A tyrosine stands out among the valines, methionines and polar side chains of a largely helical site on this target, a WXG100 family type VII secretion target from an unclassified Paenibacillus. Every structure and binding outcome described here is computed, not measured.

Target sequence: MTDASKLGQAYVKASVELRSNTDQLEEMLQNGKVGSPEFTELWQKRDEAYTAWNNASMLLRELPVEGMAVVVNEINRMQTNMACI

Starting binder, a 66-residue miniprotein with three helices: MSREERLRRRLRRVQRRFKRKVRKLSEEKRREFYEEAISDLSHPPNSPEELELIIKTYEKMIEGMD

This is the structural model for those sequences.
Amino acid sequence: MTDASKLGQAYVKASVELRSNTDQLEEMLQNGKVGSPEFTELWQKRDEAYTAWNNASMLLRELPVEGMAVVVNEINRMQTNMACI
Amino acid sequence: MSREERLRRRLRRVQRRFKRKVRKLSEEKRREFYEEAISDLSHPPNSPEELELIIKTYEKMIEGMD
Repeated sequence: MTDASKLGQAYVKASVELRSNTDQLEEMLQNGKVGSPEFTELWQKRDEAYTAWNNASMLLRELPVEGMAVVVNEINRMQTNMACI
Repeated sequence: MSREERLRRRLRRVQRRFKRKVRKLSEEKRREFYEEAISDLSHPPNSPEELELIIKTYEKMIEGMD
């Protein structure tokens, strides 16, 4: 597995986790769960996902164009796999 | 054919077209469009409406290559 592939996978994983955590936090807000320990734990997980996403984003800027193409392929794979409605 | 399956088929076609066209561009333009794709299209779709938005964003980028 190449370095660009590993970075792309990390970026995609963080993106998916950030979206999932954010959606769950919004649901908890709507259901009045803000004061719960489950809300606090999920907020921390969202923060961790955001940090991972930001770090991967910064490293992506340093890739040669061939590496960026690999990352785009990882994003394409996520888009195809996450279209479960 | 369901709306979701139709959109998935369109998505695969536009992803392939994007890759074919971007590979023919100069290194500077390839970097520009790869960066735009990474920035604009990295969010996972959770609905047919979000899938359609992703497809349209690819289509806009492809139009900008011509």

All replacements are in the binder. Each variant is made from and compared with the baseline, the best design so far.

What does Gln15→Arg do in helix 1, where the glutamine hydrogen-bonds to target Gln79 and the backbone of target Asn76?

Prediction: The variant is predicted to bind far more weakly, and no reliable complex emerges. Arginine is longer and cannot accept hydrogen bonds through its side chain, so it probably suits these polar partners poorly.

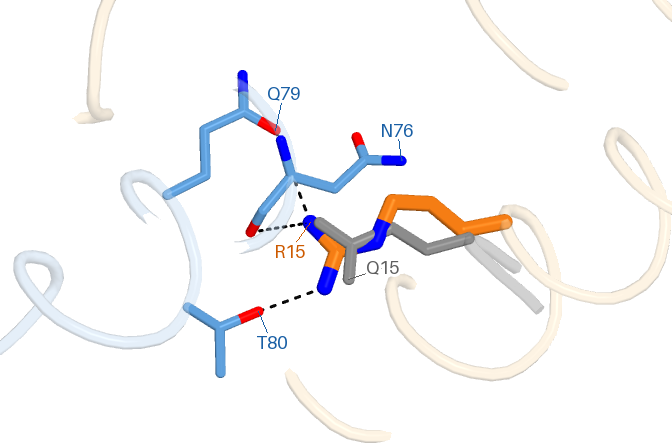
Gln15→Arg near target Asn76, Gln79 and Thr80, with old side chains gray, new ones orange and target residues blue. Only one of the repeated predictions is pictured each time, with dashes for its possible hydrogen bonds; the text counts only contacts that most of the models share.

How does Asn46→Gly/Ile54→Ser fare? Asn46, in the loop after helix 2, lies against target Arg19 and hydrogen-bonds to target Asp23. Ile54, in helix 3, rests on target Gln79.

Prediction: Modelled binding hardly changes, and the baseline stays. Both smaller residues only graze the target and binder Gln15 loses its backbone bond, while binder Pro45 reaches target Gln79. The old side chains seem dispensable.

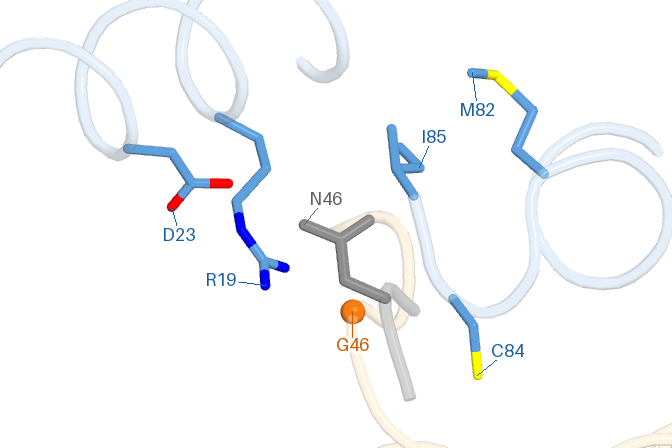
Asn46→Gly near target Arg19, Asp23 and Cys84.

What follows from Leu11→Ile/Tyr34→His? Leu11, in helix 1, meets target Gln79, and Tyr34, in helix 2, covers target Met68, Ala69 and Val72.

Prediction: Much weaker binding is expected, with no dependable pose. The smaller, more polar histidine may cover that hydrophobic patch badly, though the branched isoleucine could also contribute.

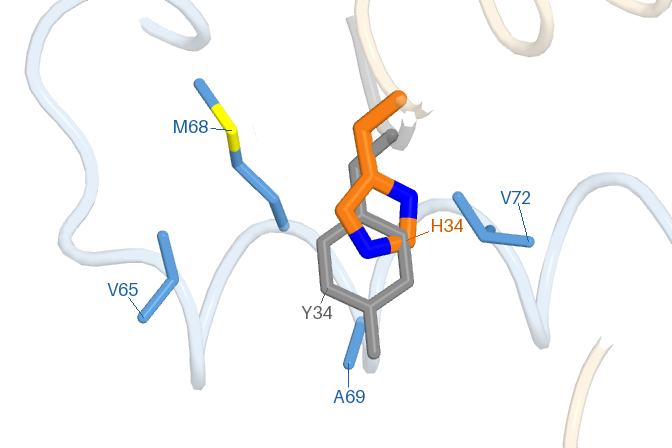
Tyr34→His on the baseline's pose, near target Met68, Ala69 and Val72.

What about Ser42→Asp, at a loop serine that touches and hydrogen-bonds to target Tyr11?

Prediction: This variant is predicted to bind more tightly and becomes the baseline. Asp42 keeps the tyrosine contacts, adds a hydrogen bond to target Trp53, and bonds through its backbone to target Ser15, which binder Pro44 leaves. A carboxylate can accept several hydrogen bonds, which may explain the gain.

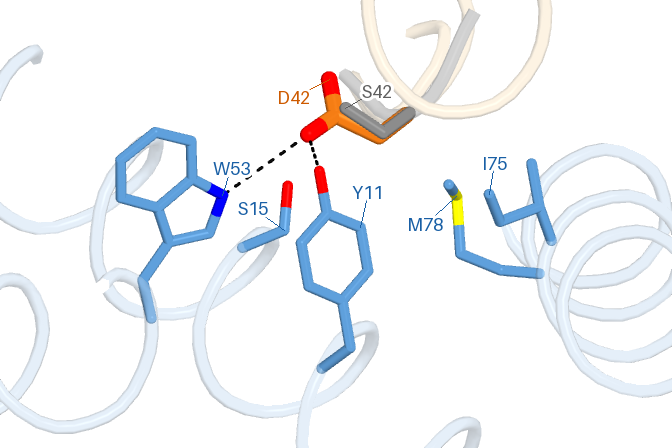
Ser42→Asp near target Tyr11, Ser15 and Trp53.

How does the binder respond to Pro44→Asn/Lys60→Arg? Pro44, in the loop, sits against target Arg19 and Met82, while Lys60, in helix 3, has no lasting target contact.

Prediction: Computed binding is far weaker, and the binder finds no convincing placement. Removing proline may loosen the loop, but the two effects cannot be separated.

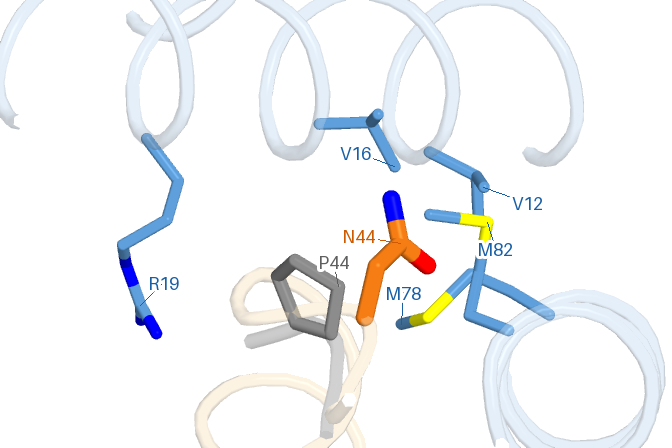
Pro44→Asn on the baseline's pose, near target Arg19, Met78 and Met82.

What happens with Glu35→Met/His43→Val/Pro44→Asn? Glu35, in helix 2, touches target Met68. In the loop, His43 brushes target Ser15 and Met78, and Pro44 meets target Arg19 and Met82.

Prediction: Tighter binding is predicted, and all three replacements enter the baseline. Met35 stays on target Met68, Val43 nestles among target Val12, Ser15, Ile75 and Met78, and Asn44 touches target Met78 and bonds through its backbone to target Arg19. Binder Arg8 and Arg12 gain contacts around target Thr80. Binder Asp42 trades target Tyr11 for a salt bridge to target Arg19. Better hydrophobic packing is a plausible cause, though no single replacement can take the credit. Asn44 is evidently acceptable in this company.

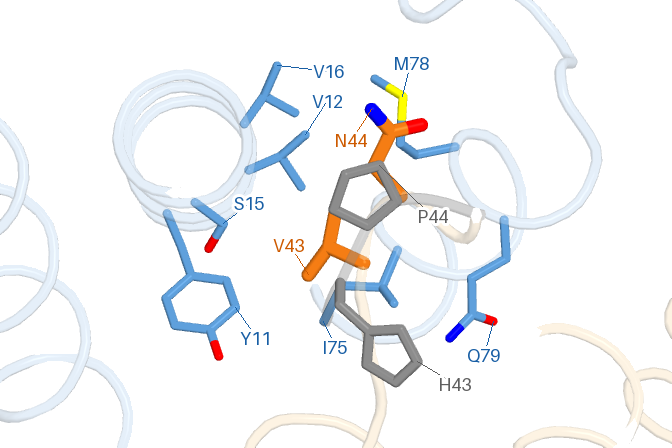
His43→Val/Pro44→Asn near target Val12, Ser15, Ile75 and Met78.

Where does Glu27→Arg/Tyr34→Lys/Ile54→His lead? Glu27, in helix 2, touches target Val65, Tyr34 spans target Val65, Met68, Ala69 and Val72, and Ile54 now only skims target Gln79.

Prediction: Predicted binding weakens sharply, leaving no reliable pose. Putting a charged lysine on the hydrophobic patch is one likely cost.

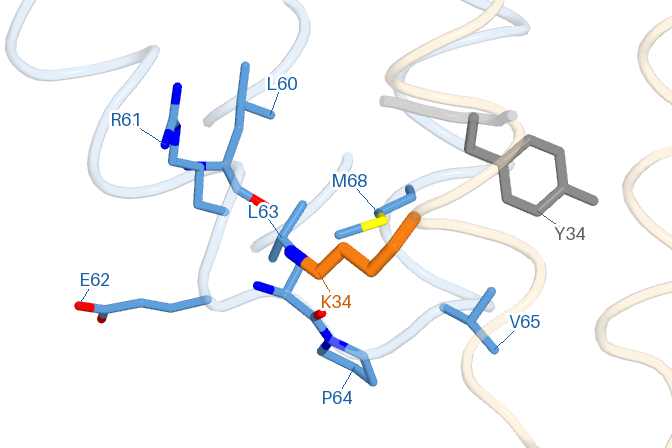
Tyr34→Lys on the baseline's pose, near target Leu63, Val65 and Met68.

What is the effect of Arg8→Leu in helix 1? The arginine hydrogen-bonds to the backbone of target Gln79 and lies along target Thr80 and Asn81.

Prediction: The variant is expected to bind about as well, and Arg8 stays. Leucine makes only glancing contact with target Gln79 and Thr80, so the arginine's bond probably adds little.

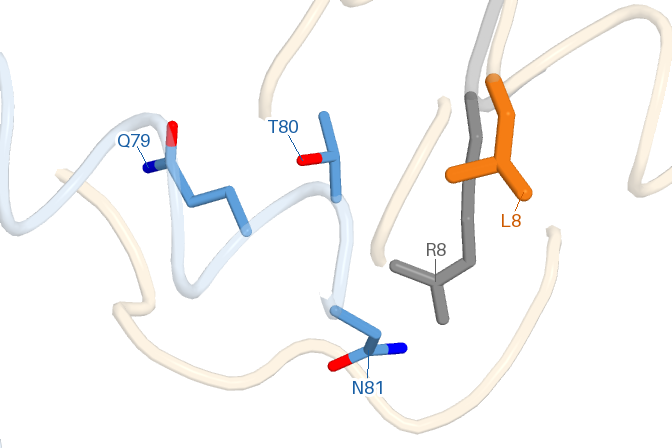
Arg8→Leu near target Gln79, Thr80 and Asn81.

How about Tyr34→Ile/Ile38→Arg/Asn46→Asp? Tyr34 covers the patch around target Met68, and Asn46 now just brushes target Arg19. Ile38, in helix 2, fits against target Tyr11, Val71, Val72 and Ile75, and its backbone bonds to that tyrosine.

Prediction: The modelling points to much weaker binding and gives no trustworthy complex. Burying arginine among nonpolar groups is probably costly, and losing the Tyr34 ring may compound it.

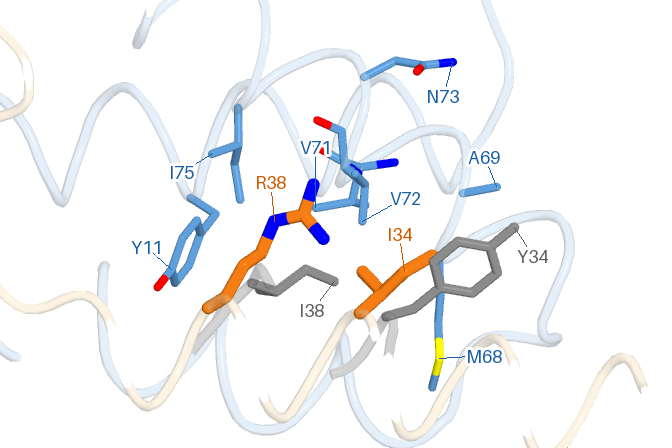
Ile38→Arg/Tyr34→Ile on the baseline's pose, near target Tyr11, Met68, Val72 and Ile75.

What does Arg31→Ile do in helix 2, where the arginine lies on target Met68 and hydrogen-bonds to the backbone of target Leu63?

Prediction: On its own, this replacement is predicted to make binding far weaker, with no settled pose. Isoleucine has neither the reach nor the donor groups for that bond, which suggests that hydrophobic contact alone is not enough here.

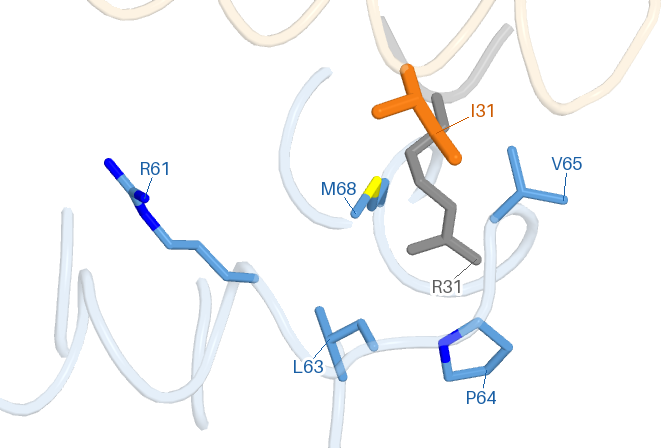
Arg31→Ile on the baseline's pose, near target Leu63, Val65 and Met68.

How does the loop take Val43→Tyr/Asn44→Trp/Pro45→Asn? Val43 occupies the hollow by target Val12, Ile75 and Met78, Asn44 contacts target Arg19 and Met78, and Pro45 touches target Gln79.

Prediction: This variant is modelled to bind much more weakly. Trp44 reaches target Val12, Val16 and Met78, but Tyr43 only grazes target Arg19, Asn45 has no stable contact, and binder Asp42 loses its salt bridge. The large rings probably force the loop to rearrange.

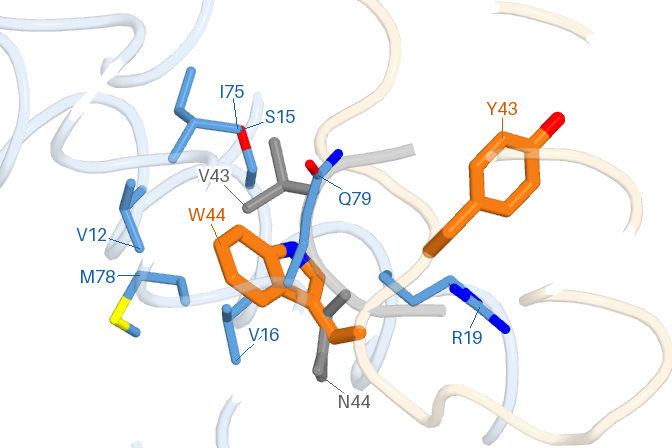
Asn44→Trp/Val43→Tyr near target Val12, Val16, Arg19 and Met78.

What comes of Arg8→Asn/Ile54→Tyr? Arg8 contacts target Gln79, Thr80 and Asn81, and Ile54 skims target Gln79.

Prediction: Far weaker binding is computed, without a credible pose. Since leucine is tolerated at position 8, lost arginine contacts hardly explain this. Asparagine may destabilize helix 1, or tyrosine may crowd its neighbors.

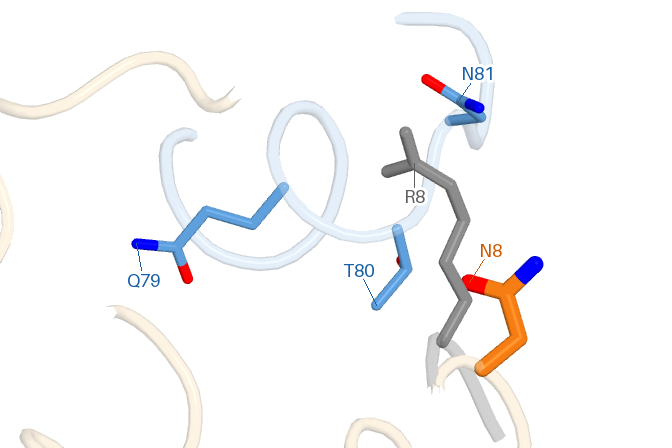
Arg8→Asn on the baseline's pose, near target Gln79, Thr80 and Asn81.

How does Tyr34→Trp/Glu50→Lys compare? Tyr34 lies across target Val65, Met68, Ala69 and Val72, and Glu50, in helix 3, forms a salt bridge with target Arg19.

Prediction: The pair is expected to bind far more weakly, and its placement is uncertain. Lysine would repel target Arg19, and tryptophan may be too bulky for the patch.

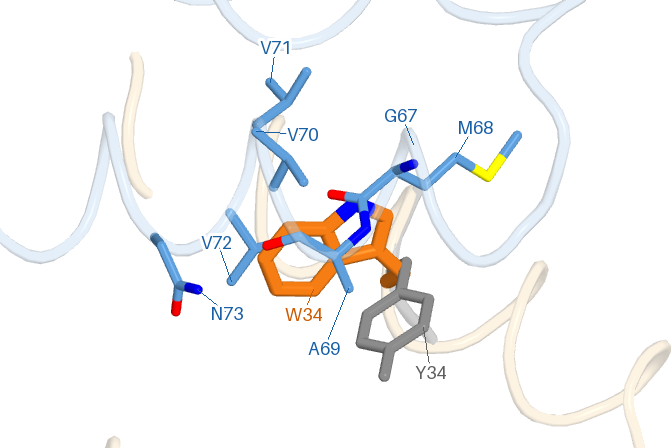
Tyr34→Trp on the baseline's pose, near target Met68, Ala69 and Val72.

What results from Glu4→Gln/Asp42→Tyr/Glu50→Phe? Glu4, in helix 1, has no steady partner on the target. Asp42 and Glu50 both pair with target Arg19, and the Asp42 backbone bonds to target Gln79.

Prediction: Modelled affinity drops steeply, and no dependable complex forms. Losing both acidic partners of target Arg19 is the likeliest reason.

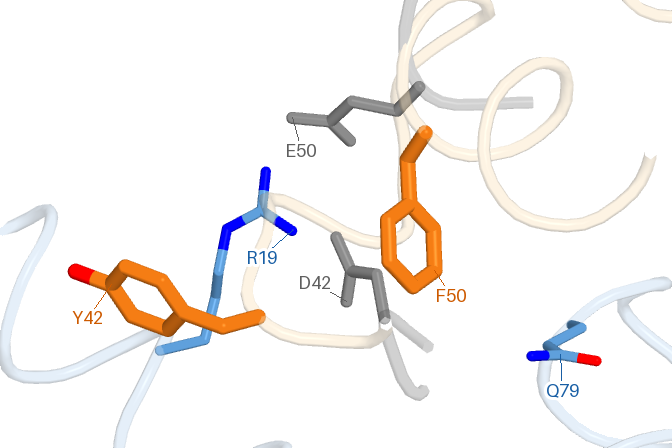
Asp42→Tyr/Glu50→Phe on the baseline's pose, near target Arg19 and Gln79.

What about Arg31→Asp/Val43→Arg/Ile54→Tyr? Arg31 bonds to the backbone of target Leu63, Val43 fills the hollow by target Ile75 and Met78, and Ile54 brushes target Gln79.

Prediction: Binding is predicted to be much weaker, with no clear pose. Aspartate cannot donate the bond that Arg31 makes, and arginine is probably too large and charged for the hollow.

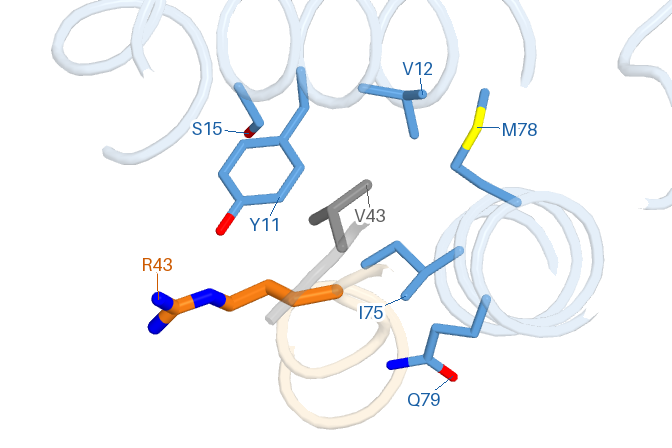
Val43→Arg on the baseline's pose, near target Val12, Ile75 and Met78.

What does Lys19→Ala/Ile38→Tyr/Glu50→Asp bring? Lys19, in helix 1, hydrogen-bonds to target Asn73, Ile38 sits against target Tyr11, Val71, Val72 and Ile75, and Glu50 pairs with target Arg19.

Prediction: The variant is computed to bind far more weakly. Asp50 keeps the salt bridge, but Ala19 loses contact. Tyr38 leaves target Tyr11 and Ile75 for target Leu60 and Met68, and binder Val43 also loses target Ile75. Despite a new bond to the backbone of target Leu60, the ring may disturb the central packing.

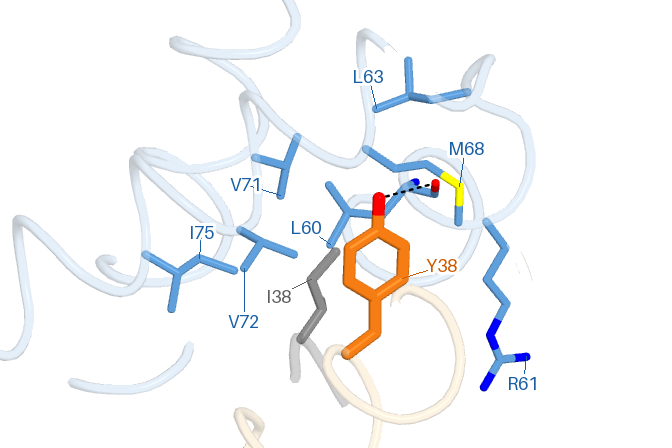
Ile38→Tyr near target Leu60, Met68, Val71 and Val72.

How does Gln15→Asn/Tyr34→Val turn out? Gln15 hydrogen-bonds to target Asn76 and Gln79, and Tyr34 covers the patch around target Met68.

Prediction: Much weaker binding is expected, and no pose can be trusted. Both side chains shrink, so asparagine may fall short of its partners while valine leaves the patch exposed.

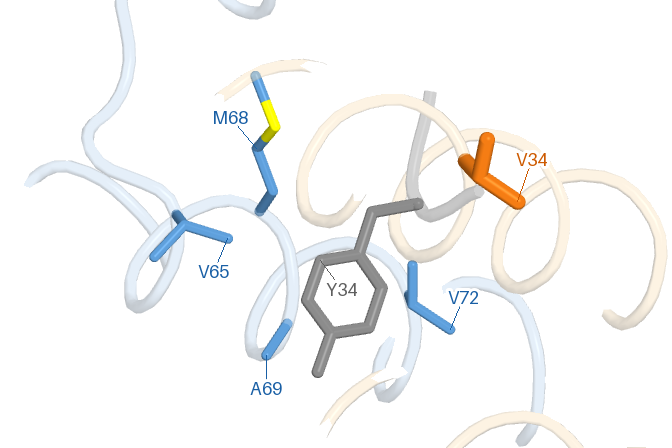
Tyr34→Val on the baseline's pose, near target Val65, Met68, Ala69 and Val72.

What happens with Gln15→Arg/Asn44→Pro? Gln15 bonds to target Asn76 and Gln79, while Asn44 touches target Met78 and bonds through its backbone to target Arg19.

Prediction: Predicted binding is far weaker, with no reliable complex. Arg15 is the main suspect, since it has the same effect alone and earlier baselines accommodate Pro44.

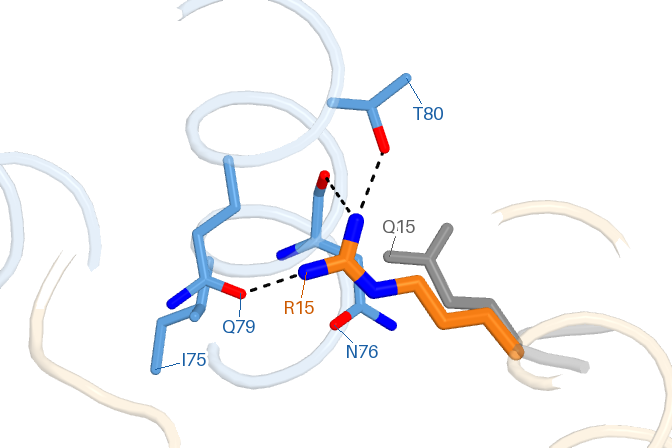
Gln15→Arg near target Asn76, Gln79 and Thr80.

What does Leu41→Thr/Asn46→Gln do in the loop? Leu41 only grazes target Gln79, and Asn46 does the same at target Arg19.

Prediction: The variant is predicted to bind more tightly and becomes the baseline. Thr41 hydrogen-bonds to target Gln79, Gln46 lies against target Arg19, and binder Val43 gains target Tyr11, although binder Gln15 loses its bond to the backbone of target Asn76. A hydroxyl beside an amide and a longer reach at position 46 could both help.

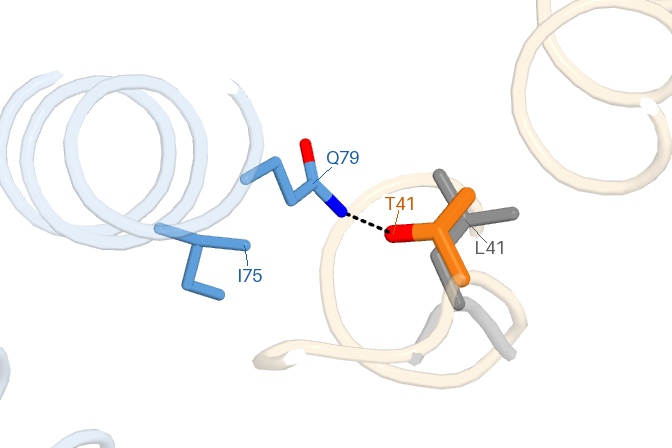
Leu41→Thr near target Ile75 and Gln79.

That baseline is the best design overall and is predicted to bind far more tightly than the start. It carries Glu35→Met/Leu41→Thr/Ser42→Asp/His43→Val/Pro44→Asn/Asn46→Gln.

Final sequence: MSREERLRRRLRRVQRRFKRKVRKLSEEKRREFYMEAISDTDVNPQSPEELELIIKTYEKMIEGMD

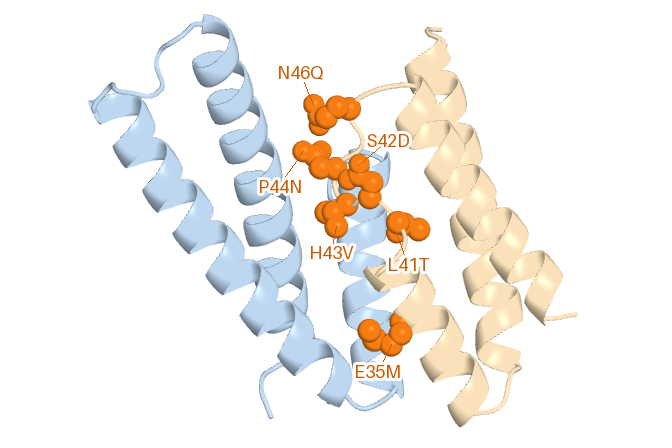
The final complex, with the target pale blue, the binder pale orange and side chains that differ from the start as orange spheres.

For this target, the predictions favor a hydrophobic center: binder Tyr34 across target Val65, Met68, Ala69 and Val72, with compact, branched Ile38 and Val43 against target Tyr11 and Ile75. Around it they favor polar side chains of the right reach: binder Arg31 for the backbone of target Leu63, binder Gln15 and Thr41 for target Gln79, and the binder acids Asp42 and Glu50 for target Arg19. Binder positions 8 and 46 allow more freedom.

The predictions argue against arginine at binder position 15 and isoleucine at 31, each tested alone. Less certainly, because the replacements come in combinations, they also argue against replacing Tyr34, placing large or charged residues at 38 or 43, adding rings at 54, and removing the negative charge beside target Arg19.